The target is a DUF1488 domain-containing protein from Caballeronia, and the sequence used here may be just one domain of it. Its binding site combines a stretch of loop, a short strand and a neighbouring helical surface.

Target sequence: MTFCQIMTSKPEINANISADSASVSFIALSRNNAIQCIITRKALEQCFWVPAGASDARLLKALLDGYERISARAHRKFLAHPASSIRLDVIDFAS

The starting binder was a 125-residue nanobody: QVQLVESGGGSVQAGGSLRLSCAASGNTSRVFTMGWFRQGPGKEREGVASILTVDGSTYYTDSVKGRFTISQDNAKNTIYLQMNSLKPEDTAMYFCAGKEGVSVRDLSPSAFKYWGRGTQVTVSS

This is the structural model for those sequences.
Amino acid sequence: MTFCQIMTSKPEINANISADSASVSFIALSRNNAIQCIITRKALEQCFWVPAGASDARLLKALLDGYERISARAHRKFLAHPASSIRLDVIDFAS
Amino acid sequence: QVQLVESGGGSVQAGGSLRLSCAASGNTSRVFTMGWFRQGPGKEREGVASILTVDGSTYYTDSVKGRFTISQDNAKNTIYLQMNSLKPEDTAMYFCAGKEGVSVRDLSPSAFKYWGRGTQVTVSS
């Protein structure tokens, strides 16, 4: 029996930048949950150290680097307010 | 609007090496995953290796692990496939491909949006 054999690794991230570059859609994965999410460019710029007006590649890198924190926030927001898609904006990361 | 051009194919004896190149041009600002595919005679096109351009993460199919290395030069919008210890079963048309998604492990041909014309690799015994 293998009570502690679920080894979490960094999940493969499924993300796409919107056509207007104002947001990034992604799947927030935890062990048995897949939550469709959107994070705004503004949230990445203001809360994840992305310079204003940065390239799409820089935006995507910030999502990938911050994925654990961003996914955790998405999961908490989903539990509080279940929806088919979770939108994360600046307020979701501001103190 | 993205063009992919492969080069470096040719004939080599088993045990030899080849290095393939794929230059990307056009509007590449959203090509976040690039990869190599191959198609042998009478076979379906299969994924070989992929790389995530933003952080260099790579993925390989089991049949090429330890023998092939995918790499990139982002300044030149180019990826490479170093193929070592080549075997006759590696004989195929090799294609460069790109997609806007970031999944290196998804080597389904249908997931890739941009394709080169291919370069032939022939490995003789």

Residues are numbered sequentially along each chain, not by an antibody scheme. All structures and outcomes here were computed, and none was measured.

On the target, loop K10 to I13 led into strand N14 to I17, followed by S18 and A19, while D56, A57, L60 and L64 formed the helical surface. In the binder's CDR1, R30 hydrogen-bonded to the backbone of target I17, S18 and A19 and formed a salt bridge with D56. Binder F32 lay against target I17, D56, A57 and L60. CDR2 touched the helical surface, and CDR3 met the loop and strand.

Each mutant was made from the best binder so far, called the incumbent, and compared with it.

## Mutant 1: S103->T

The S103->T mutant was predicted to bind less strongly than the incumbent. This CDR3 serine had rested against target E12 and hydrogen-bonded to it. Threonine keeps the hydroxyl but adds a methyl branch, which may have crowded the loop, although no reliable pose emerged to show this.

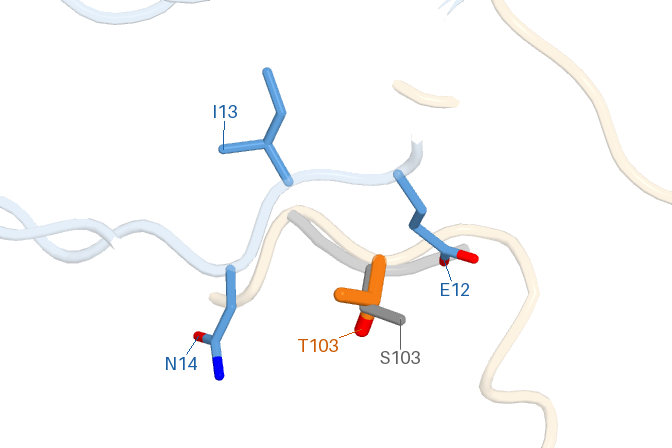
S103->T, with the old side chain in gray, the new one in orange and target E12, I13 and N14 in blue. Here and below, any dashes link polar atoms that lie close in one sampled model; the text follows the consensus of the predictions, so the two can differ.

## Mutant 2: D55->Y

It seemed that D55->Y left predicted affinity about where it was. In CDR2, aspartate had only grazed target L64, whereas tyrosine lay against L64 and D65 and hydrogen-bonded to K10 and D65. The extra contacts brought no clear benefit, so D55 stayed.

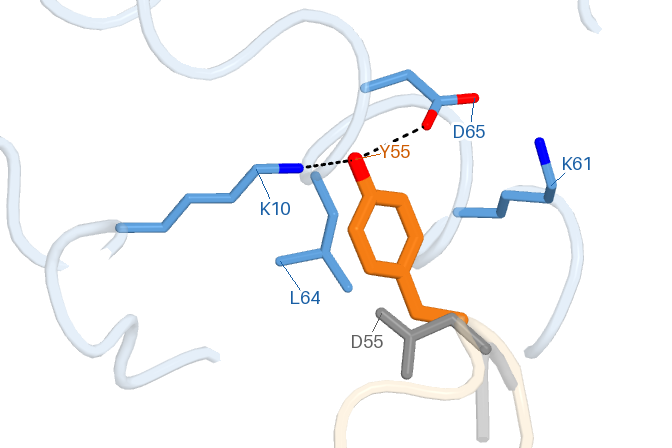
D55->Y beside target K10, K61, L64 and D65.

## Mutant 3: V54->A and V102->I

Relative to the incumbent, V54->A with V102->I weakened the modelled association. V54 in CDR2 had touched target A57, while V102 in CDR3 sat among target I13, N14, A15 and L60. The mutant could not be placed with confidence. Lost hydrophobic contact at 54, added bulk at 102 or both could have been responsible.

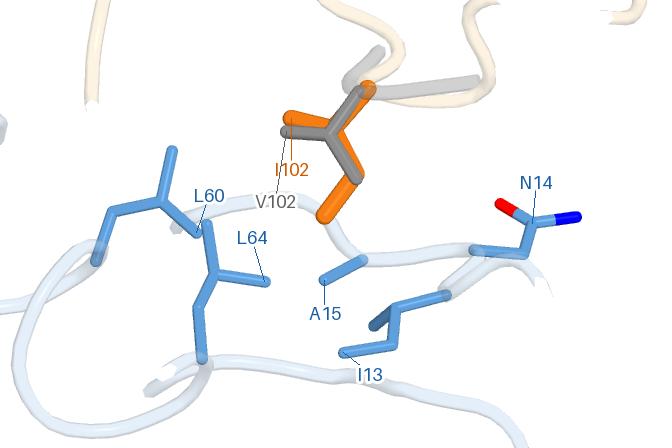
V102->I laid onto the earlier design's pose, near target I13, N14, A15 and L60.

## Mutant 4: R30->Y and V104->L

R30->Y with V104->L seemed to diminish predicted affinity greatly, and no dependable pose was found. Tyrosine cannot reproduce arginine's salt bridge to target D56, and probably could not replace its hydrogen bonds to the target backbone. V104 in CDR3 had merely brushed target E12, making the loss of R30 the likelier cause, though neither substitution was tested alone.

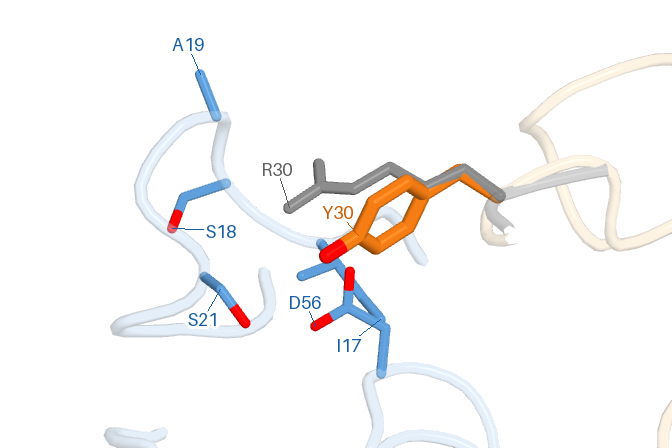
R30->Y overlaid on the earlier design's pose, with target I17, S18, A19 and D56.

## Mutant 5: V102->F

With V102->F, affinity was expected to decrease. Valine had fitted between the target's strand and L60, where an aromatic ring may have been too large. The mutant's own contacts remained uncertain.

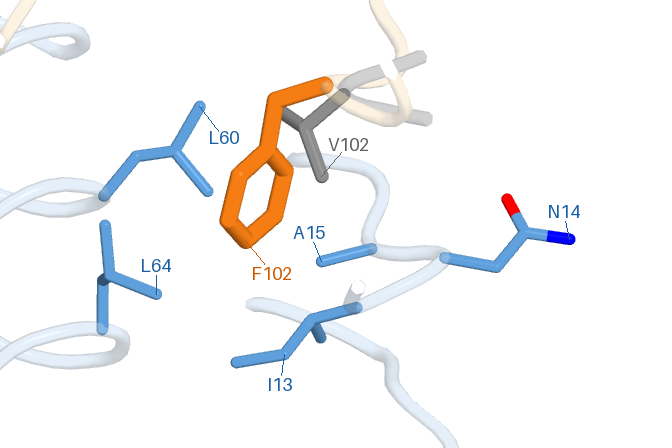
V102->F among target I13, N14, A15, L60 and L64.

## Mutant 6: V102->A

The V102->A mutant was predicted to bind far more strongly, and it became the incumbent. Alanine gave up valine's contacts with target I13 and N14, kept those with A15 and L60, and gained a backbone-to-backbone hydrogen bond with A15. The smaller side chain probably let the two main chains approach closely enough to pair.

Elsewhere, binder V54 reached target L60, and binder S103 traded its hydrogen bond with target E12 for contact with N14. Binder R30 lost its bond to the backbone of target A19.

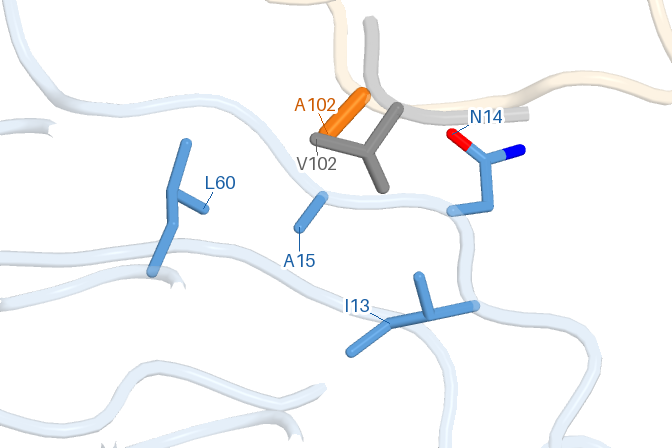
V102->A beside target I13, N14, A15 and L60.

## Mutant 7: S57->D and S103->Q

It appeared that S57->D with S103->Q left computed affinity lower. Glutamine kept serine's contact with target N14 and added hydrogen bonds to N16 and the A15 backbone, while the backbones of binder V104 and R105 bonded to target E12. In CDR2, position 57 went from no steady contact to grazing target K10. These gains did not explain the decline.

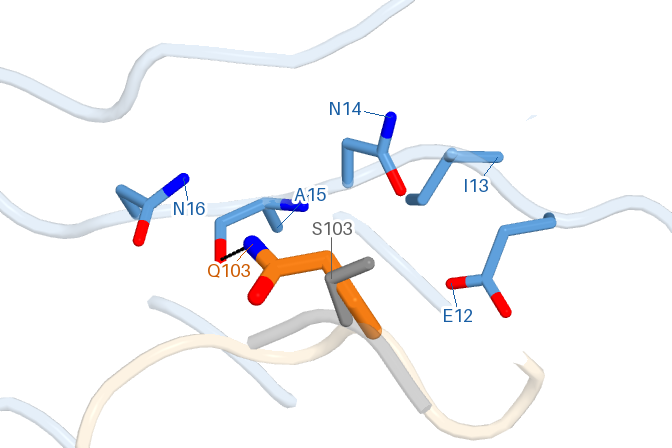
S103->Q alongside target residues E12 to N16.

## Mutant 8: S103->N

Compared with the incumbent, S103->N weakened the predicted association. Serine had leaned on target N14, whereas asparagine touched and hydrogen-bonded to E12. Binder D55 also gained a salt bridge with target K10. New polar contacts must repay the cost of shedding water, and perhaps these did not, but the contacts gave no clear answer.

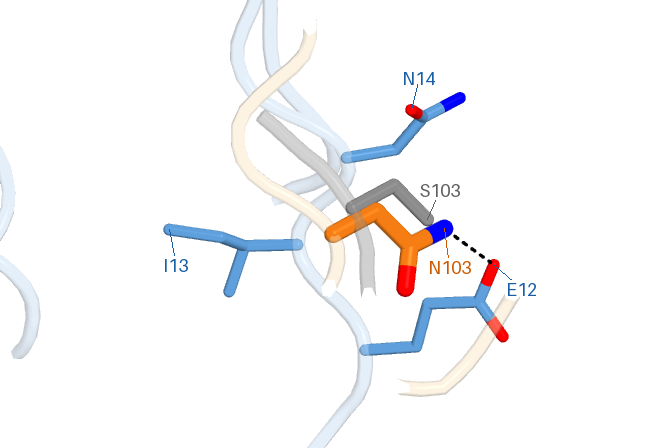
S103->N near target E12, I13 and N14.

## Mutant 9: E100->S

E100->S seemed to leave modelled affinity essentially intact, and it was not kept. The CDR3 glutamate had no steady partner, and serine only skimmed target A15 and N16. Binder R30 regained contact with target A19, and binder S103 its hydrogen bond to target E12, without evident benefit.

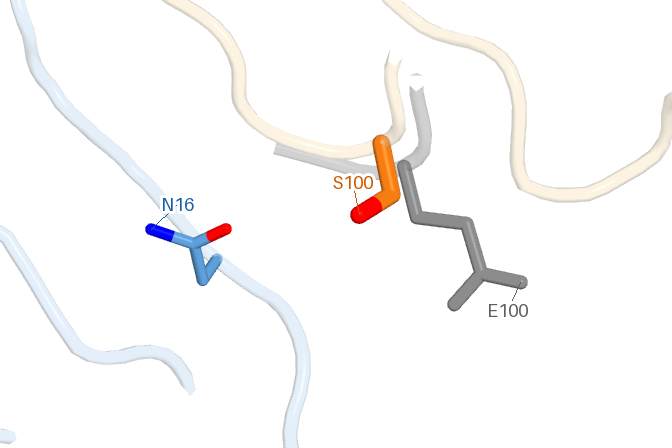
E100->S beside target N16.

## Mutant 10: A102->R

With A102->R, affinity was expected to fall sharply, and the mutant had no trustworthy pose. A long, charged side chain probably could not occupy alanine's snug place against target A15 and L60 while preserving the backbone hydrogen bond.

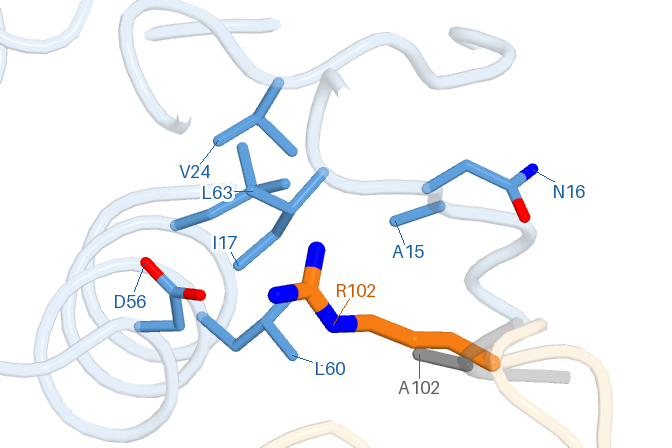
A102->R laid onto the earlier design's pose, with target residues including A15, I17, D56 and L60.

## Mutant 11: D55->N and S57->R

The mutant carrying D55->N and S57->R was predicted to bind more strongly, and both substitutions were carried forward. Position 55 exchanged contact with target L64 for a hydrogen bond to the P11 backbone. Where serine had made no lasting contact, R57 stretched along target K10, P11 and E12, bonding to the K10 backbone and forming a salt bridge with E12.

Removing a negative charge and adding a positive one plausibly suited this loop's glutamate and backbone carbonyls, though the two contributions could not be separated.

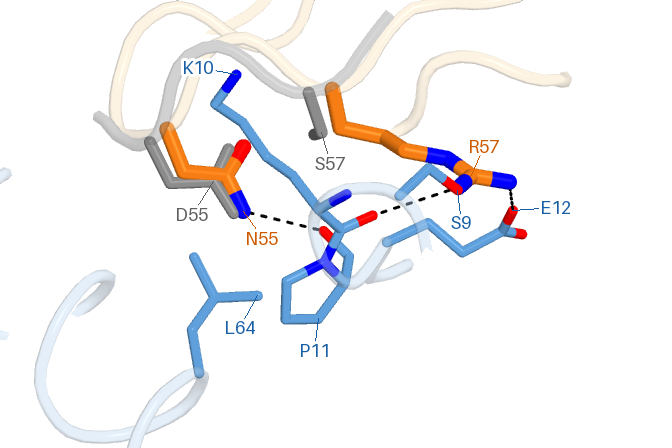
S57->R and D55->N with target S9, K10, P11, E12 and L64.

## Mutant 12: N55->V and A102->V

It seemed that N55->V with A102->V left predicted affinity far lower. V55 touched target L64 but lost the hydrogen bond to P11. V102 touched target N14, A15 and L60 but lost the backbone pairing with A15. Binder R57 also stopped lying along the target loop, and new hydrogen bonds from CDR3 to target E12 did not compensate. Bonds to the target backbone apparently mattered more than the added hydrophobic bulk.

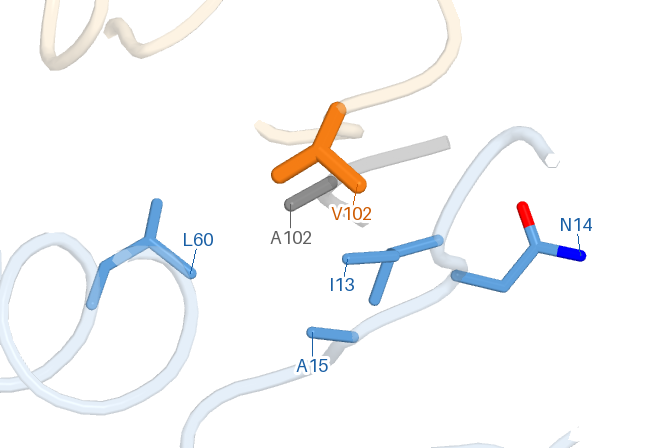
A102->V among target I13, N14, A15 and L60.

## Mutant 13: G101->N and S103->N

Relative to the incumbent, G101->N with S103->N strengthened the modelled association, and both were kept. Glycine had scarcely reached target A15 and N16. N101 rested on N16 and hydrogen-bonded to N14, N16 and the A15 backbone, while N103 preserved serine's contact with target N14.

An amide both donates and accepts hydrogen bonds, a good match for this polar strand. Since S103->N alone had fared worse in an earlier background, N101 was the likelier source of the gain, though the pair may have cooperated.

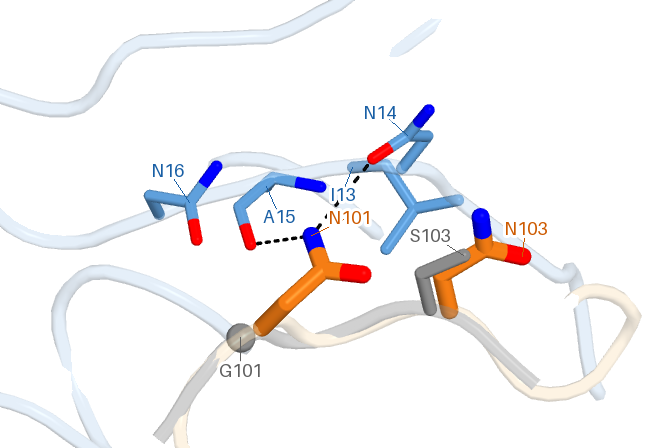
G101->N and S103->N alongside target I13, N14, A15 and N16.

## Mutant 14: R57->E

R57->E appeared to leave computed affinity roughly intact, so R57 stayed. Glutamate kept contact with target K10 but lost P11 and E12, including the salt bridge. Binder N55 gained contact with target L64, and binder R30 lost its bond to the backbone of target I17. With both K10 and E12 nearby, this spot may have tolerated either charge.

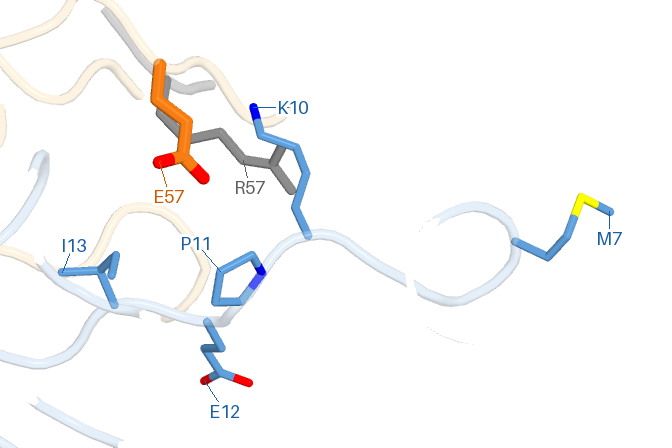
R57->E near target M7, K10, P11, E12 and I13.

## Mutant 15: A102->H

With A102->H, a large drop in affinity was expected. No convincing pose emerged, but the histidine ring probably demanded more room than alanine had needed against target A15 and L60, pushing the paired backbones apart.

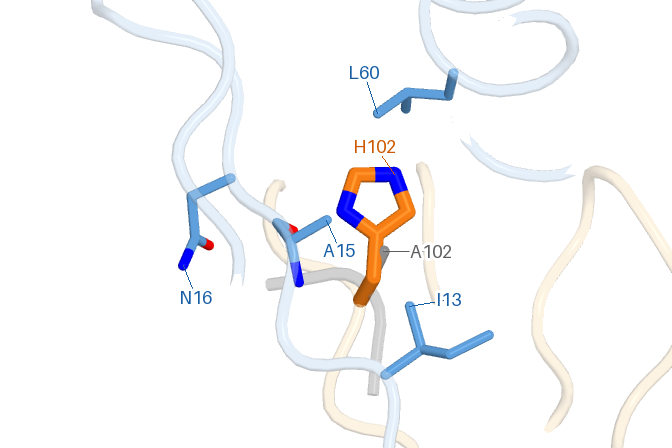
A102->H beside target I13, A15, N16 and L60.

## Mutant 16: R57->K and N101->T

The mutant with R57->K and N101->T was predicted to bind less strongly than the incumbent. Lysine still lay along target K10 to E12 and bonded to the K10 backbone, but lacked the salt bridge. Threonine lost asparagine's hydrogen bonds and only brushed target A15 and N16. Given the tolerance for glutamate at 57, losing the amide at 101 was the more plausible cause.

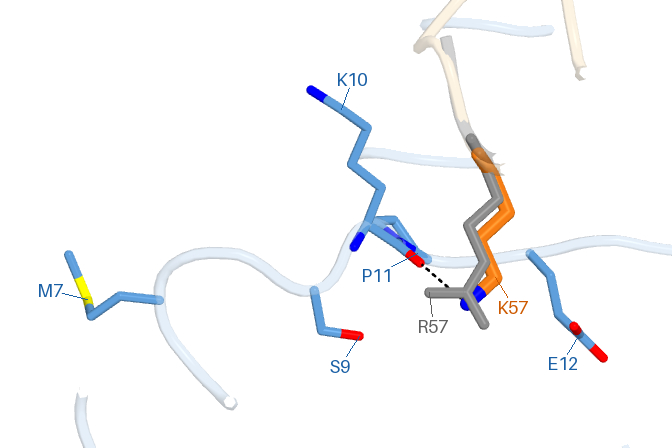
R57->K with target M7, S9, K10, P11 and E12.

## Mutant 17: N101->D and N103->Y

It appeared that N101->D with N103->Y left predicted affinity much lower, with no reliable pose to inspect. Aspartate lacks the hydrogen-bond donor that asparagine had offered the target strand, and its charge is costly to bury. Tyrosine may have been too bulky beside target N14. Either or both could have done the damage.

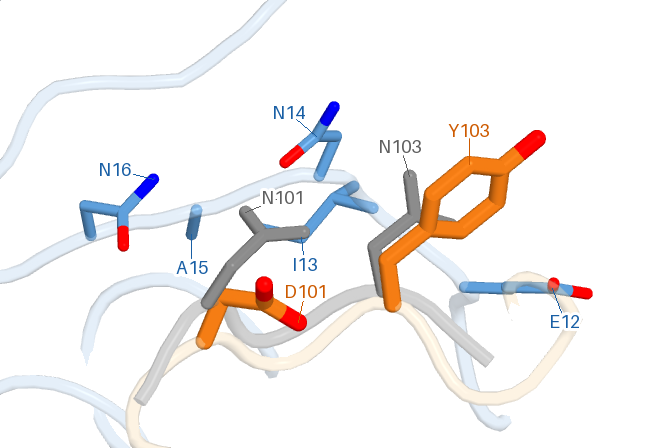
N101->D and N103->Y alongside target residues E12 to N16.

## What this target wants from a binder

The best design was mutant 13, which carried D55->N, S57->R, G101->N, V102->A and S103->N. It was predicted to bind far more strongly than the starting nanobody, and its interface was modelled with confidence.

Final sequence: QVQLVESGGGSVQAGGSLRLSCAASGNTSRVFTMGWFRQGPGKEREGVASILTVNGRTYYTDSVKGRFTISQDNAKNTIYLQMNSLKPEDTAMYFCAGKENANVRDLSPSAFKYWGRGTQVTVSS

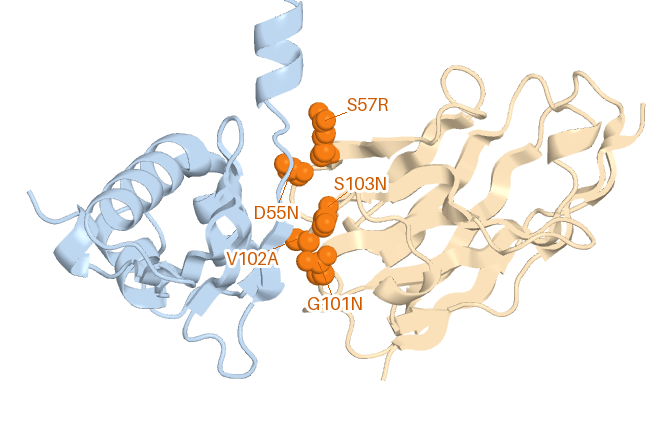
The whole final complex, with the target in pale blue, the binder in pale orange and side chains that differ from the start as orange spheres.

Above all, the predictions favored a close approach to the target's strand. That meant a small side chain at binder position 102, where alanine sat against target A15 and L60 and paired with the A15 backbone. Next door, they favored a neutral amide at 101 to bond with target N14, A15 and N16, accompanied by N103.

In CDR1, the favored design retained R30 for target D56 and the backbone of I17 and S18. Hydrophobic F32, L52 and V54 covered the target's helical surface, although F32 and L52 were never varied. At the target loop, binder N55 bonded to the P11 backbone, while binder R57 and R105 formed salt bridges with E12. Positive charge at 57 did not appear essential.

The predictions disfavored every residue tried at 102 that was larger than alanine, as well as threonine or asparagine introduced alone at 103. They also disfavored the paired substitutions that removed R30, V54, N55 or N101. Extra contacts alone were a poor guide, since each predicted improvement came with a new hydrogen bond to the target's backbone, yet even such a bond did not guarantee one.